The target, an Rrf2 family protein from Slackia: MQISTRFTLAVHSLLYIVRFSGDCRVTSKRVAASTGANPVVIRRLFCQLKDAGIIMVEPGVGGASVVKNYDEVTLLDVFRAVESTESNLFAFHDSPNSDCPIGGAIHKILDGELEAAQRALENRLRQTTLQDLLGRLPS

The starting binder, an antibody Fv: VH: QVQLVQSGAEVKKPGASVKVSCKASGYTFTSYFIHWVRQAPGQGLEWMGYIQPAIGYAKYNEKFKGKATMTSDTSASTAYMELSSLRSDDTAVYYCARVRPPYVPMDYWGQGTTVTVSS VL: DIVMTQSPSTLSASVGDRVTITCKASQSIDKDLAWYQQKPGKAPKLLISDADTLQSGVPSRFSGSGSGTEFTLTISSLQPDDFATYFCQQRWNTPWTFGQGTKLEIK

A model of the two together, with the target as the first chain:
């Protein structure tokens, strides 16, 4: 289990959609050109963002727009939209030897620390909105 | 019902400035862009740029960079365009229109504001 | 900048006529083309978006077609209310550009 580039690609895609919606129809192809990613990857991200209710993609002619208020879209919302349901920072090794004093205790010792680290990540991502990032873009 | 109401006609001398307003009603102001289009006497339509009220971002046609300044006041549902250092060739009707990317082009227009620049 | 060229510049026609106005783009704009109608002293009115999608409330005698570089607006049976100037507009890239207009006059 590992954190992928899907999150940063998704954030990049959302910023592009908002910034360039006034200029042109924002398609997955145009976003792919900006991100340097394969259009197939960007199309999958669009589907995930749409399913999460963050963007709309019009059938037929295409083109994306952000449909939620920008100050209501947190980085955590984006992270959850595009990462797998089993995405944790740390994978735990399978089947520690319960007959060993260390192996028998390792979950009790570490599980709370790993949960705390995960919550710290999520809490930090919750604090930043799409509006915040848009305000940092150059004019 | 959707409506864009622009400020009244203006007569200005060269070198002055003018600020045209465009008050929107009947829709969620921050869900749409406001574009500005000019039409000089007897001429066609010319796109000047837009303001995105949701984030305060303005994009200009290069021809009007430094001439036009586009802003909005979301609490008043109003867009503004200021033209500076007016010249006689700035004489035109100036329209605002709303746009909702990706599919809705300029579906509702203001009535136009005539700006006349003469000495 | 993408140049939009309309033809003809002026068209004389009678009530009941079928008329066609063309619009050529200097590069491919896919279907990112709108048509507007403008009467003297009035703001333009949107007729057609995306080359062929009729705006709500626009009479069905209006139709659009085309993609890439060539587009047409057709009025199947001209009515008195249709005498106006017509503009195409591309929305492929900024600056957004209009055709020079086609004036449709009563014969």

The site centred on target residues V18 to R25, where a helix runs into a loop, with R30, E58, Y70 and L134 around them. Heavy F33 lay against S21 and G22, while heavy Y50, heavy K59 and light W96 gathered around D23. The light chain also met R25 and R30, and heavy CDR-H2 covered Y70 and L134.

Binder residues are always marked heavy or light; unmarked residues are the target's. Numbering is sequential along each chain. All structures and binding effects are computed estimates that await experimental confirmation.

## Heavy H35→N

Introducing heavy H35→N was predicted to lower binding to the target. The CDR-H1 histidine had only grazed G22, and the variant could not be placed reliably on the target, so the contacts left the loss unexplained. The starting binder remained the working design.

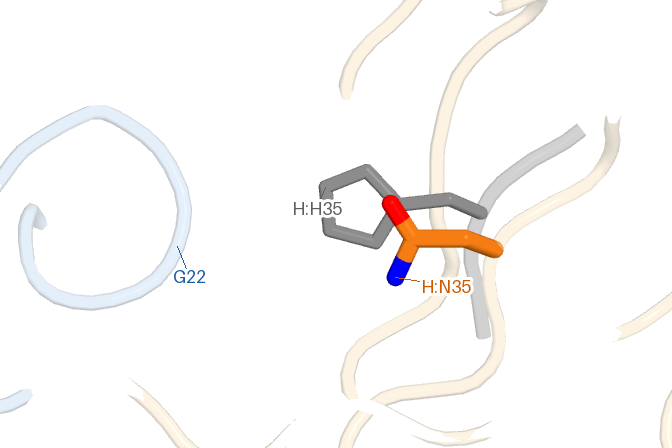
Heavy H35→N beside G22, with the old side chain gray, the new one orange and the target blue. Each close-up shows one of several predicted models, with close polar atoms joined by dashes; the description keeps to bonds found in a majority of the models.

## Heavy P102→G

Relative to the working design, heavy P102→G made the predicted interaction far stronger. The proline in CDR-H3 had rested on G63; glycine instead formed a backbone-to-backbone hydrogen bond with S21. Glycine has the amide hydrogen and flexibility that proline lacks, which probably outweighed the lost packing of heavy A54 on Y70 and heavy P101 on S21. The replacement was kept.

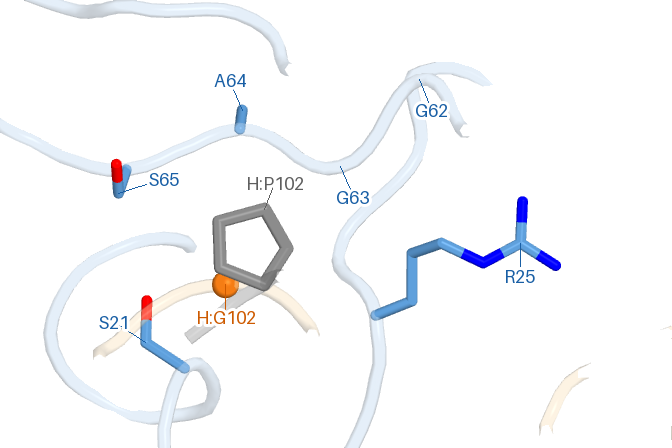
Heavy P102→G among S21, R25 and G62 to S65.

## Light W96→R

Once light W96→R was made, the modelled interaction was undermined. The CDR-L3 tryptophan had lain against D23 and hydrogen-bonded to its backbone, whereas arginine bonded to the backbone of G22. Contacts elsewhere were both gained and lost. Even beside an aspartate, positive charge seemed a poor substitute for the broad ring, and tryptophan stayed.

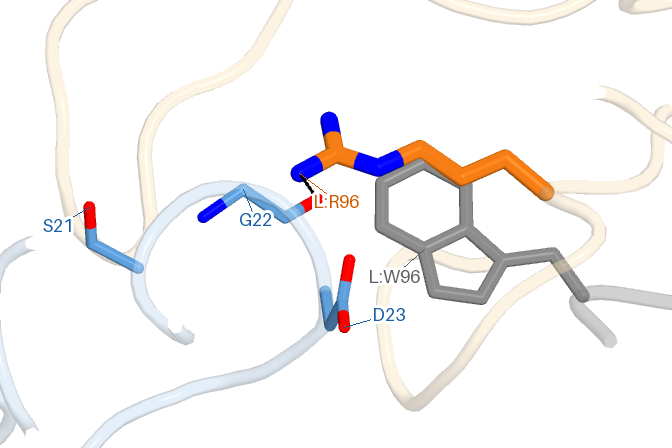
Light W96→R near S21, G22 and D23.

## Light W92→Y

In the light W92→Y variant, the computed interaction was strengthened. This CDR-L3 position kept its backbone hydrogen bond to R30 but no longer packed against it. Heavy A54 returned to Y70, and light D50 took over a salt bridge to R25 from light D30. The smaller ring may have let the Fv settle more favorably, and it was carried forward.

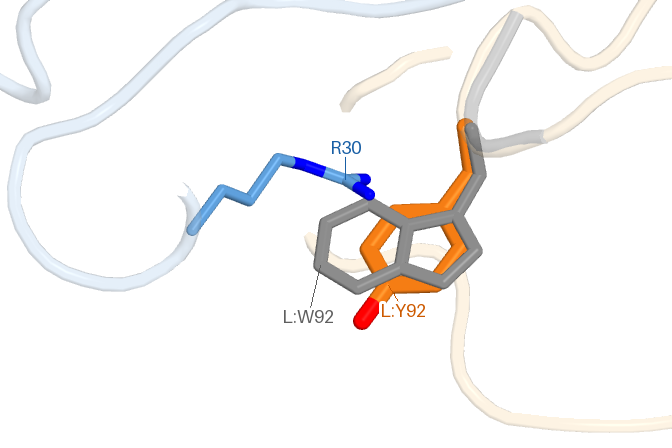
Light W92→Y beside R30.

## Heavy F33→W + P101→L + G102→L

The binder with heavy F33→W + P101→L + G102→L was predicted to underperform the working design by a wide margin. Tryptophan covered S21 and G22 as phenylalanine had, and heavy L101, like the proline, hardly reached the target. Heavy L102 leaned on M56 in place of glycine's bond to S21. That loss was a plausible cause, though the replacements were not separated. None was kept.

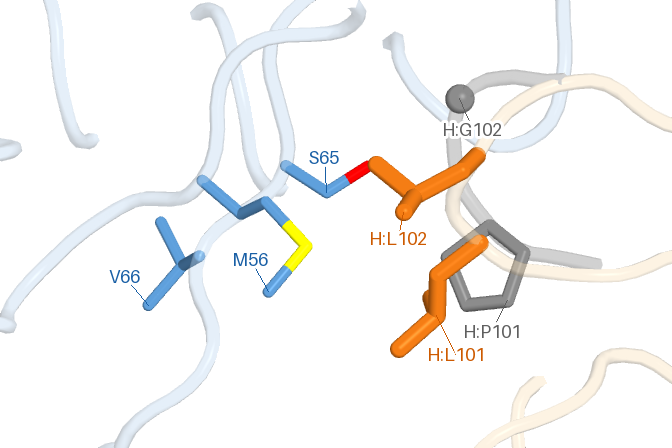
Heavy P101→L + G102→L near M56, S65 and V66, with the old binder laid onto the new pose.

## Light R91→P

With light R91→P engineered in, the target was expected to find the binder an essentially unchanged partner. The CDR-L3 arginine had sat near the like charge of R25, while proline only brushed D23, C24 and R25. Removing the apparent repulsion brought no clear benefit, and the working design stood.

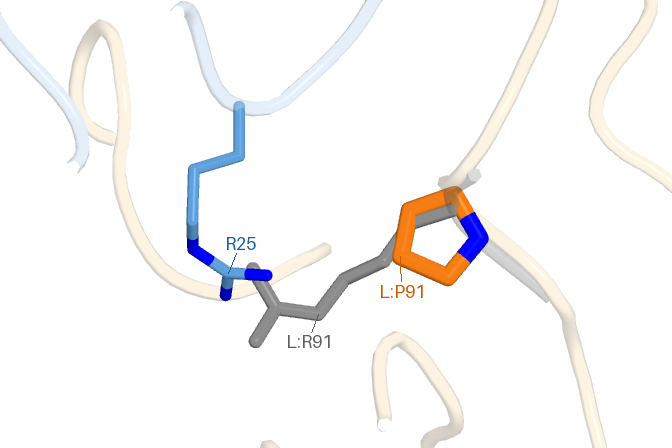
Light R91→P beside R25.

## Heavy Y50→H + heavy Y103→R + light R91→P

Introducing heavy Y50→H + heavy Y103→R + light R91→P was predicted to raise binding. In CDR-H2, histidine kept tyrosine's hydrogen bond to D23 but gave up its packing on G22 and D23. In CDR-H3, arginine still lay against E58 and added a salt bridge to it. Light P91 again removed a positive charge near R25, and heavy H35 gained a hydrogen bond to the G22 backbone.

Better charge matching may have helped, but proline alone had been neutral and neither heavy replacement was tested singly. All three entered the working design.

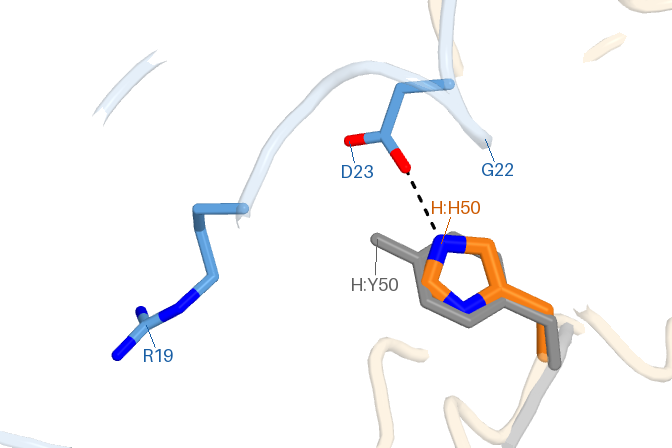
Heavy Y50→H near R19, G22 and D23.

## Heavy F33→L + light D50→N + light N93→S

Relative to the working design, heavy F33→L + light D50→N + light N93→S made the modelled interaction neither clearly stronger nor weaker. Leucine preserved the packing on S21 and G22. Light N50 traded the R25 salt bridge for contact with V61, and light S93 lost the hydrogen bond to R30. New packing of heavy H35 and heavy H50 on G22 may have compensated. The set was not adopted.

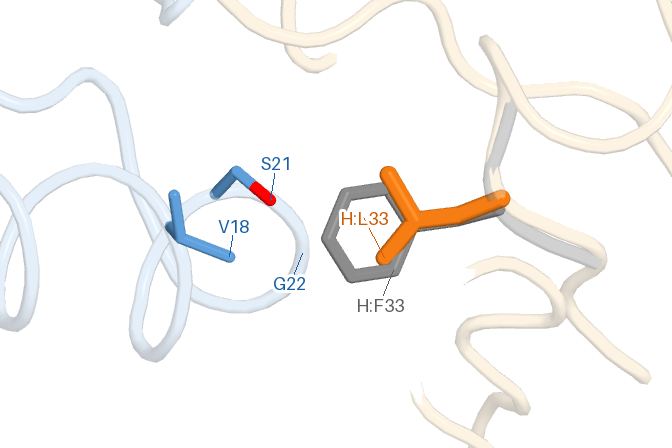
Heavy F33→L near V18, S21 and G22.

## Light W96→Y

Once light W96→Y was made, the predicted interaction was severely undermined. Like arginine earlier, tyrosine bonded to the G22 backbone instead of holding D23. The Fv shifted, gaining contacts around N69 while heavy F33 left S21, heavy H35 lost its bond to G22 and heavy I55 left Y70. Tryptophan's particular shape and hydrogen-bond donor appeared to set the binder's position, and it was retained.

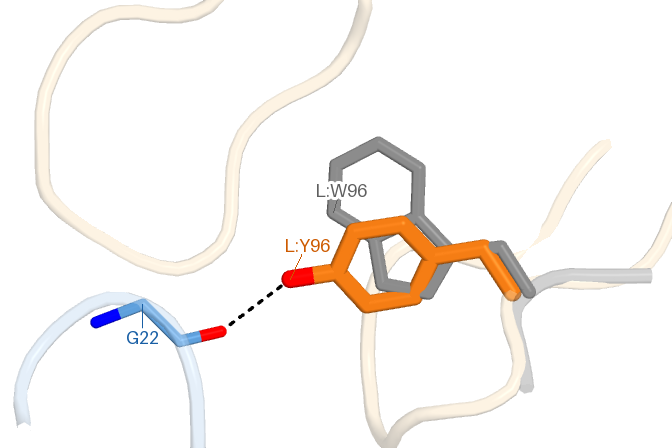
Light W96→Y beside G22, with the old binder laid onto the new pose.

## Heavy G102→Q

In the heavy G102→Q variant, the computed interaction was weakened. Glutamine packed against S65 and hydrogen-bonded to it, and heavy V104 reached R25, but the backbone bond to S21 was gone. Proline and leucine had also lacked that bond, suggesting that a side chain here hindered the loop's close approach. Glycine stayed.

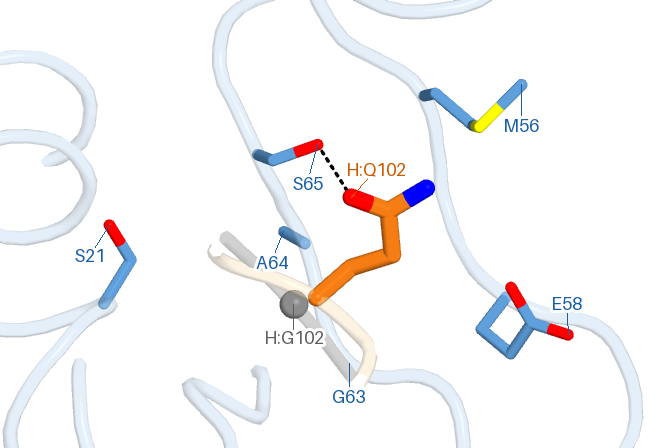
Heavy G102→Q among S21, M56, E58 and G63 to S65.

## Heavy I55→Y

The binder with heavy I55→Y roughly matched the working design in predicted binding. Tyrosine kept this CDR-H2 position's contacts with Y70 and L134, reached V18 and hydrogen-bonded to R19. Meanwhile heavy Q52 lost its bond to the V18 backbone, perhaps cancelling the gain. Isoleucine was retained.

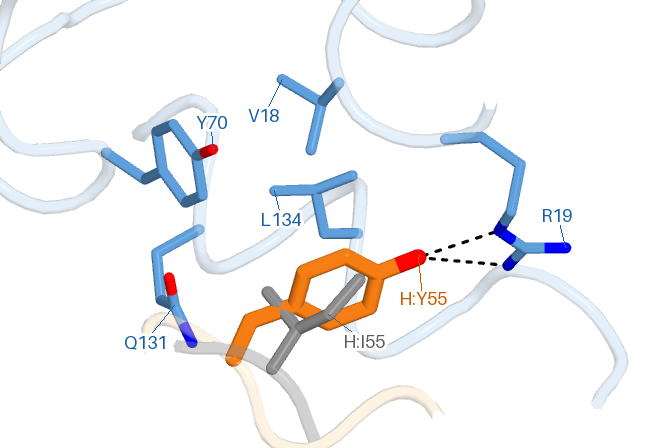
Heavy I55→Y among V18, R19, Y70, Q131 and L134.

## Light N93→D

With light N93→D built in, the binder was expected to be much the same partner for the target. A hydrogen bond from CDR-L3 to R30 became a salt bridge. The cost of stripping water from a charged group may have offset the added attraction, and the replacement was not kept.

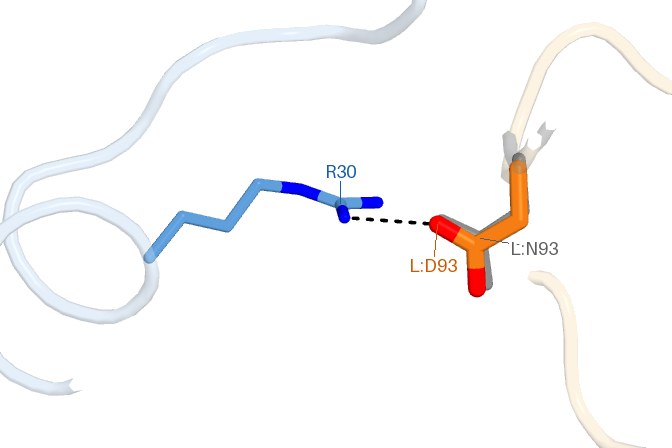
Light N93→D beside R30.

## Heavy P101→L + light D30→S + light P91→G

Introducing heavy P101→L + light D30→S + light P91→G was predicted to lower binding sharply. None of these positions made more than glancing contact, before or after. Yet the hydrogen bonds from heavy G102 to S21 and heavy H35 to G22 disappeared, although heavy H50 gained packing on G22. Removing the prolines may have loosened the loops, but no single replacement could be blamed. The set was dropped.

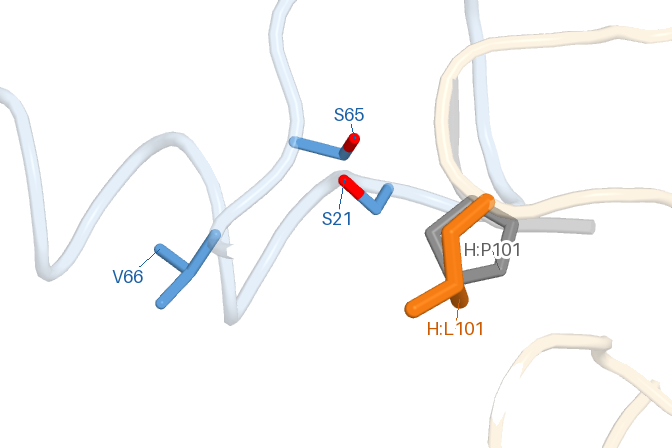
Heavy P101→L near S21, S65 and V66.

## Light Y92→L

Relative to the working design, light Y92→L made the modelled interaction far weaker. Tyrosine had bonded to R30 through its backbone; with leucine, no dependable binding arrangement emerged. Since tryptophan had also supported that bond, an aromatic ring may have helped shape CDR-L3. Tyrosine stayed.

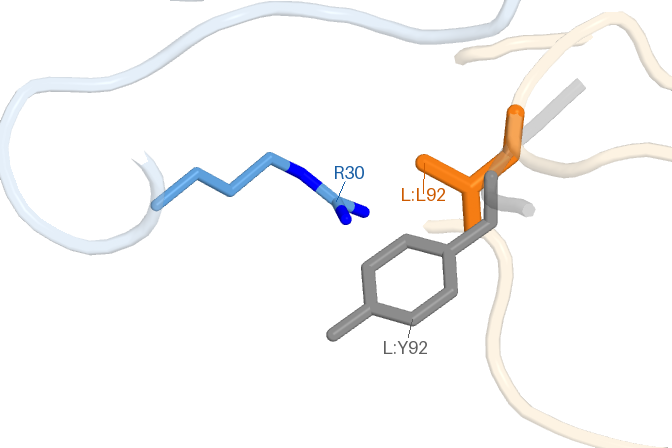
Light Y92→L beside R30.

## Heavy R103→H

Once heavy R103→H was made, the predicted interaction was largely preserved. Histidine still rested on E58, with a hydrogen bond in place of the salt bridge, so a full positive charge seemed unnecessary here. The working design kept arginine.

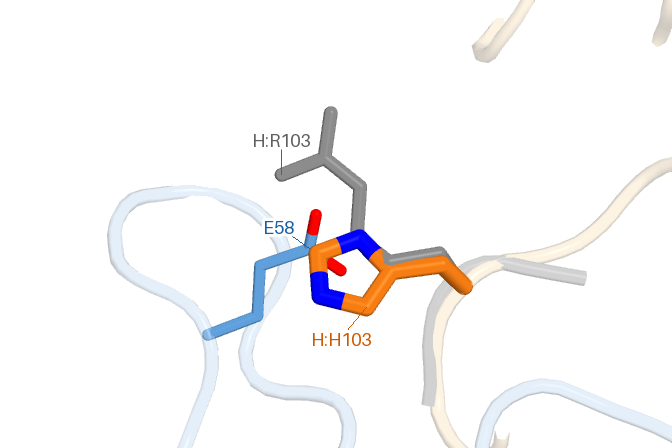
Heavy R103→H beside E58.

## Heavy A54→W + light D50→Q + light W96→R

In the heavy A54→W + light D50→Q + light W96→R variant, the computed interaction was greatly weakened. The original residues had respectively touched Y70, paired with R25 and held D23, and the new complex was too uncertain to interpret. Light W96→R had been unfavorable alone in an earlier design; extra bulk near Y70 and the lost charge may have added to the harm. None was adopted.

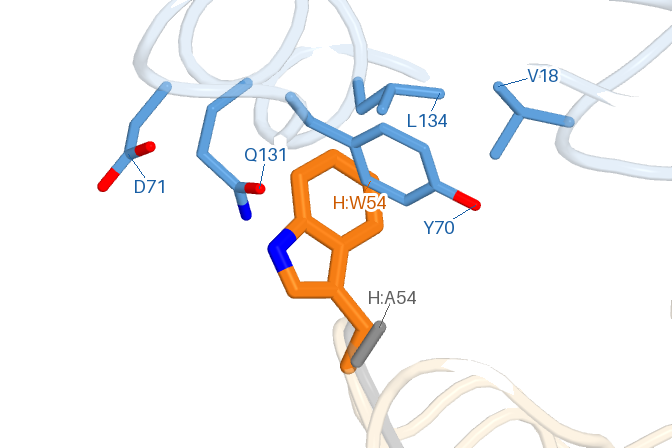
Heavy A54→W near V18, Y70, D71, Q131 and L134, with the variant laid onto the earlier design's pose.

## The resulting design

The best design carried heavy Y50→H + P102→G + Y103→R and light R91→P + W92→Y. It was predicted to bind far better than the start, with a confidently modelled interface.

Its sequence: VH: QVQLVQSGAEVKKPGASVKVSCKASGYTFTSYFIHWVRQAPGQGLEWMGHIQPAIGYAKYNEKFKGKATMTSDTSASTAYMELSSLRSDDTAVYYCARVRPGRVPMDYWGQGTTVTVSS VL: DIVMTQSPSTLSASVGDRVTITCKASQSIDKDLAWYQQKPGKAPKLLISDADTLQSGVPSRFSGSGSGTEFTLTISSLQPDDFATYFCQQPYNTPWTFGQGTKLEIK

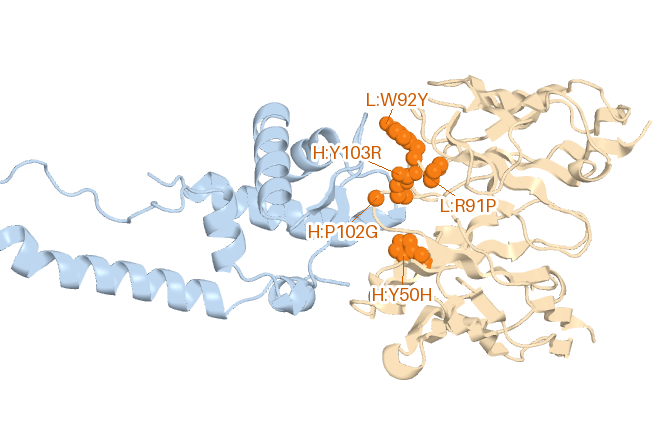
The final complex, with the target pale blue, the binder pale orange and the side chains that differ from the start as orange spheres.

The predictions favored a binder that gripped the target's backbone from S21 to D23, with glycine at heavy 102, histidine at heavy 35 and tryptophan at light 96. Heavy H50 and heavy K59 gave D23 polar partners. Light 92 needed an aromatic ring, preferably tyrosine. Around this core, light D32 and light D50 met R25, heavy R100 and heavy R103 met E58, and heavy A54 and heavy I55 covered the nonpolar patch at Y70.

The models allowed some latitude: a hydrophobic side chain at heavy 33, isoleucine or tyrosine at heavy 55, arginine or histidine at heavy 103, and asparagine or aspartate at light 93. An extra salt bridge did not by itself improve predicted binding. The predictions argued against any side chain tried at heavy 102, against replacing heavy H35 or light W96, against leucine at light 92 and, less certainly, against combinations that removed heavy P101.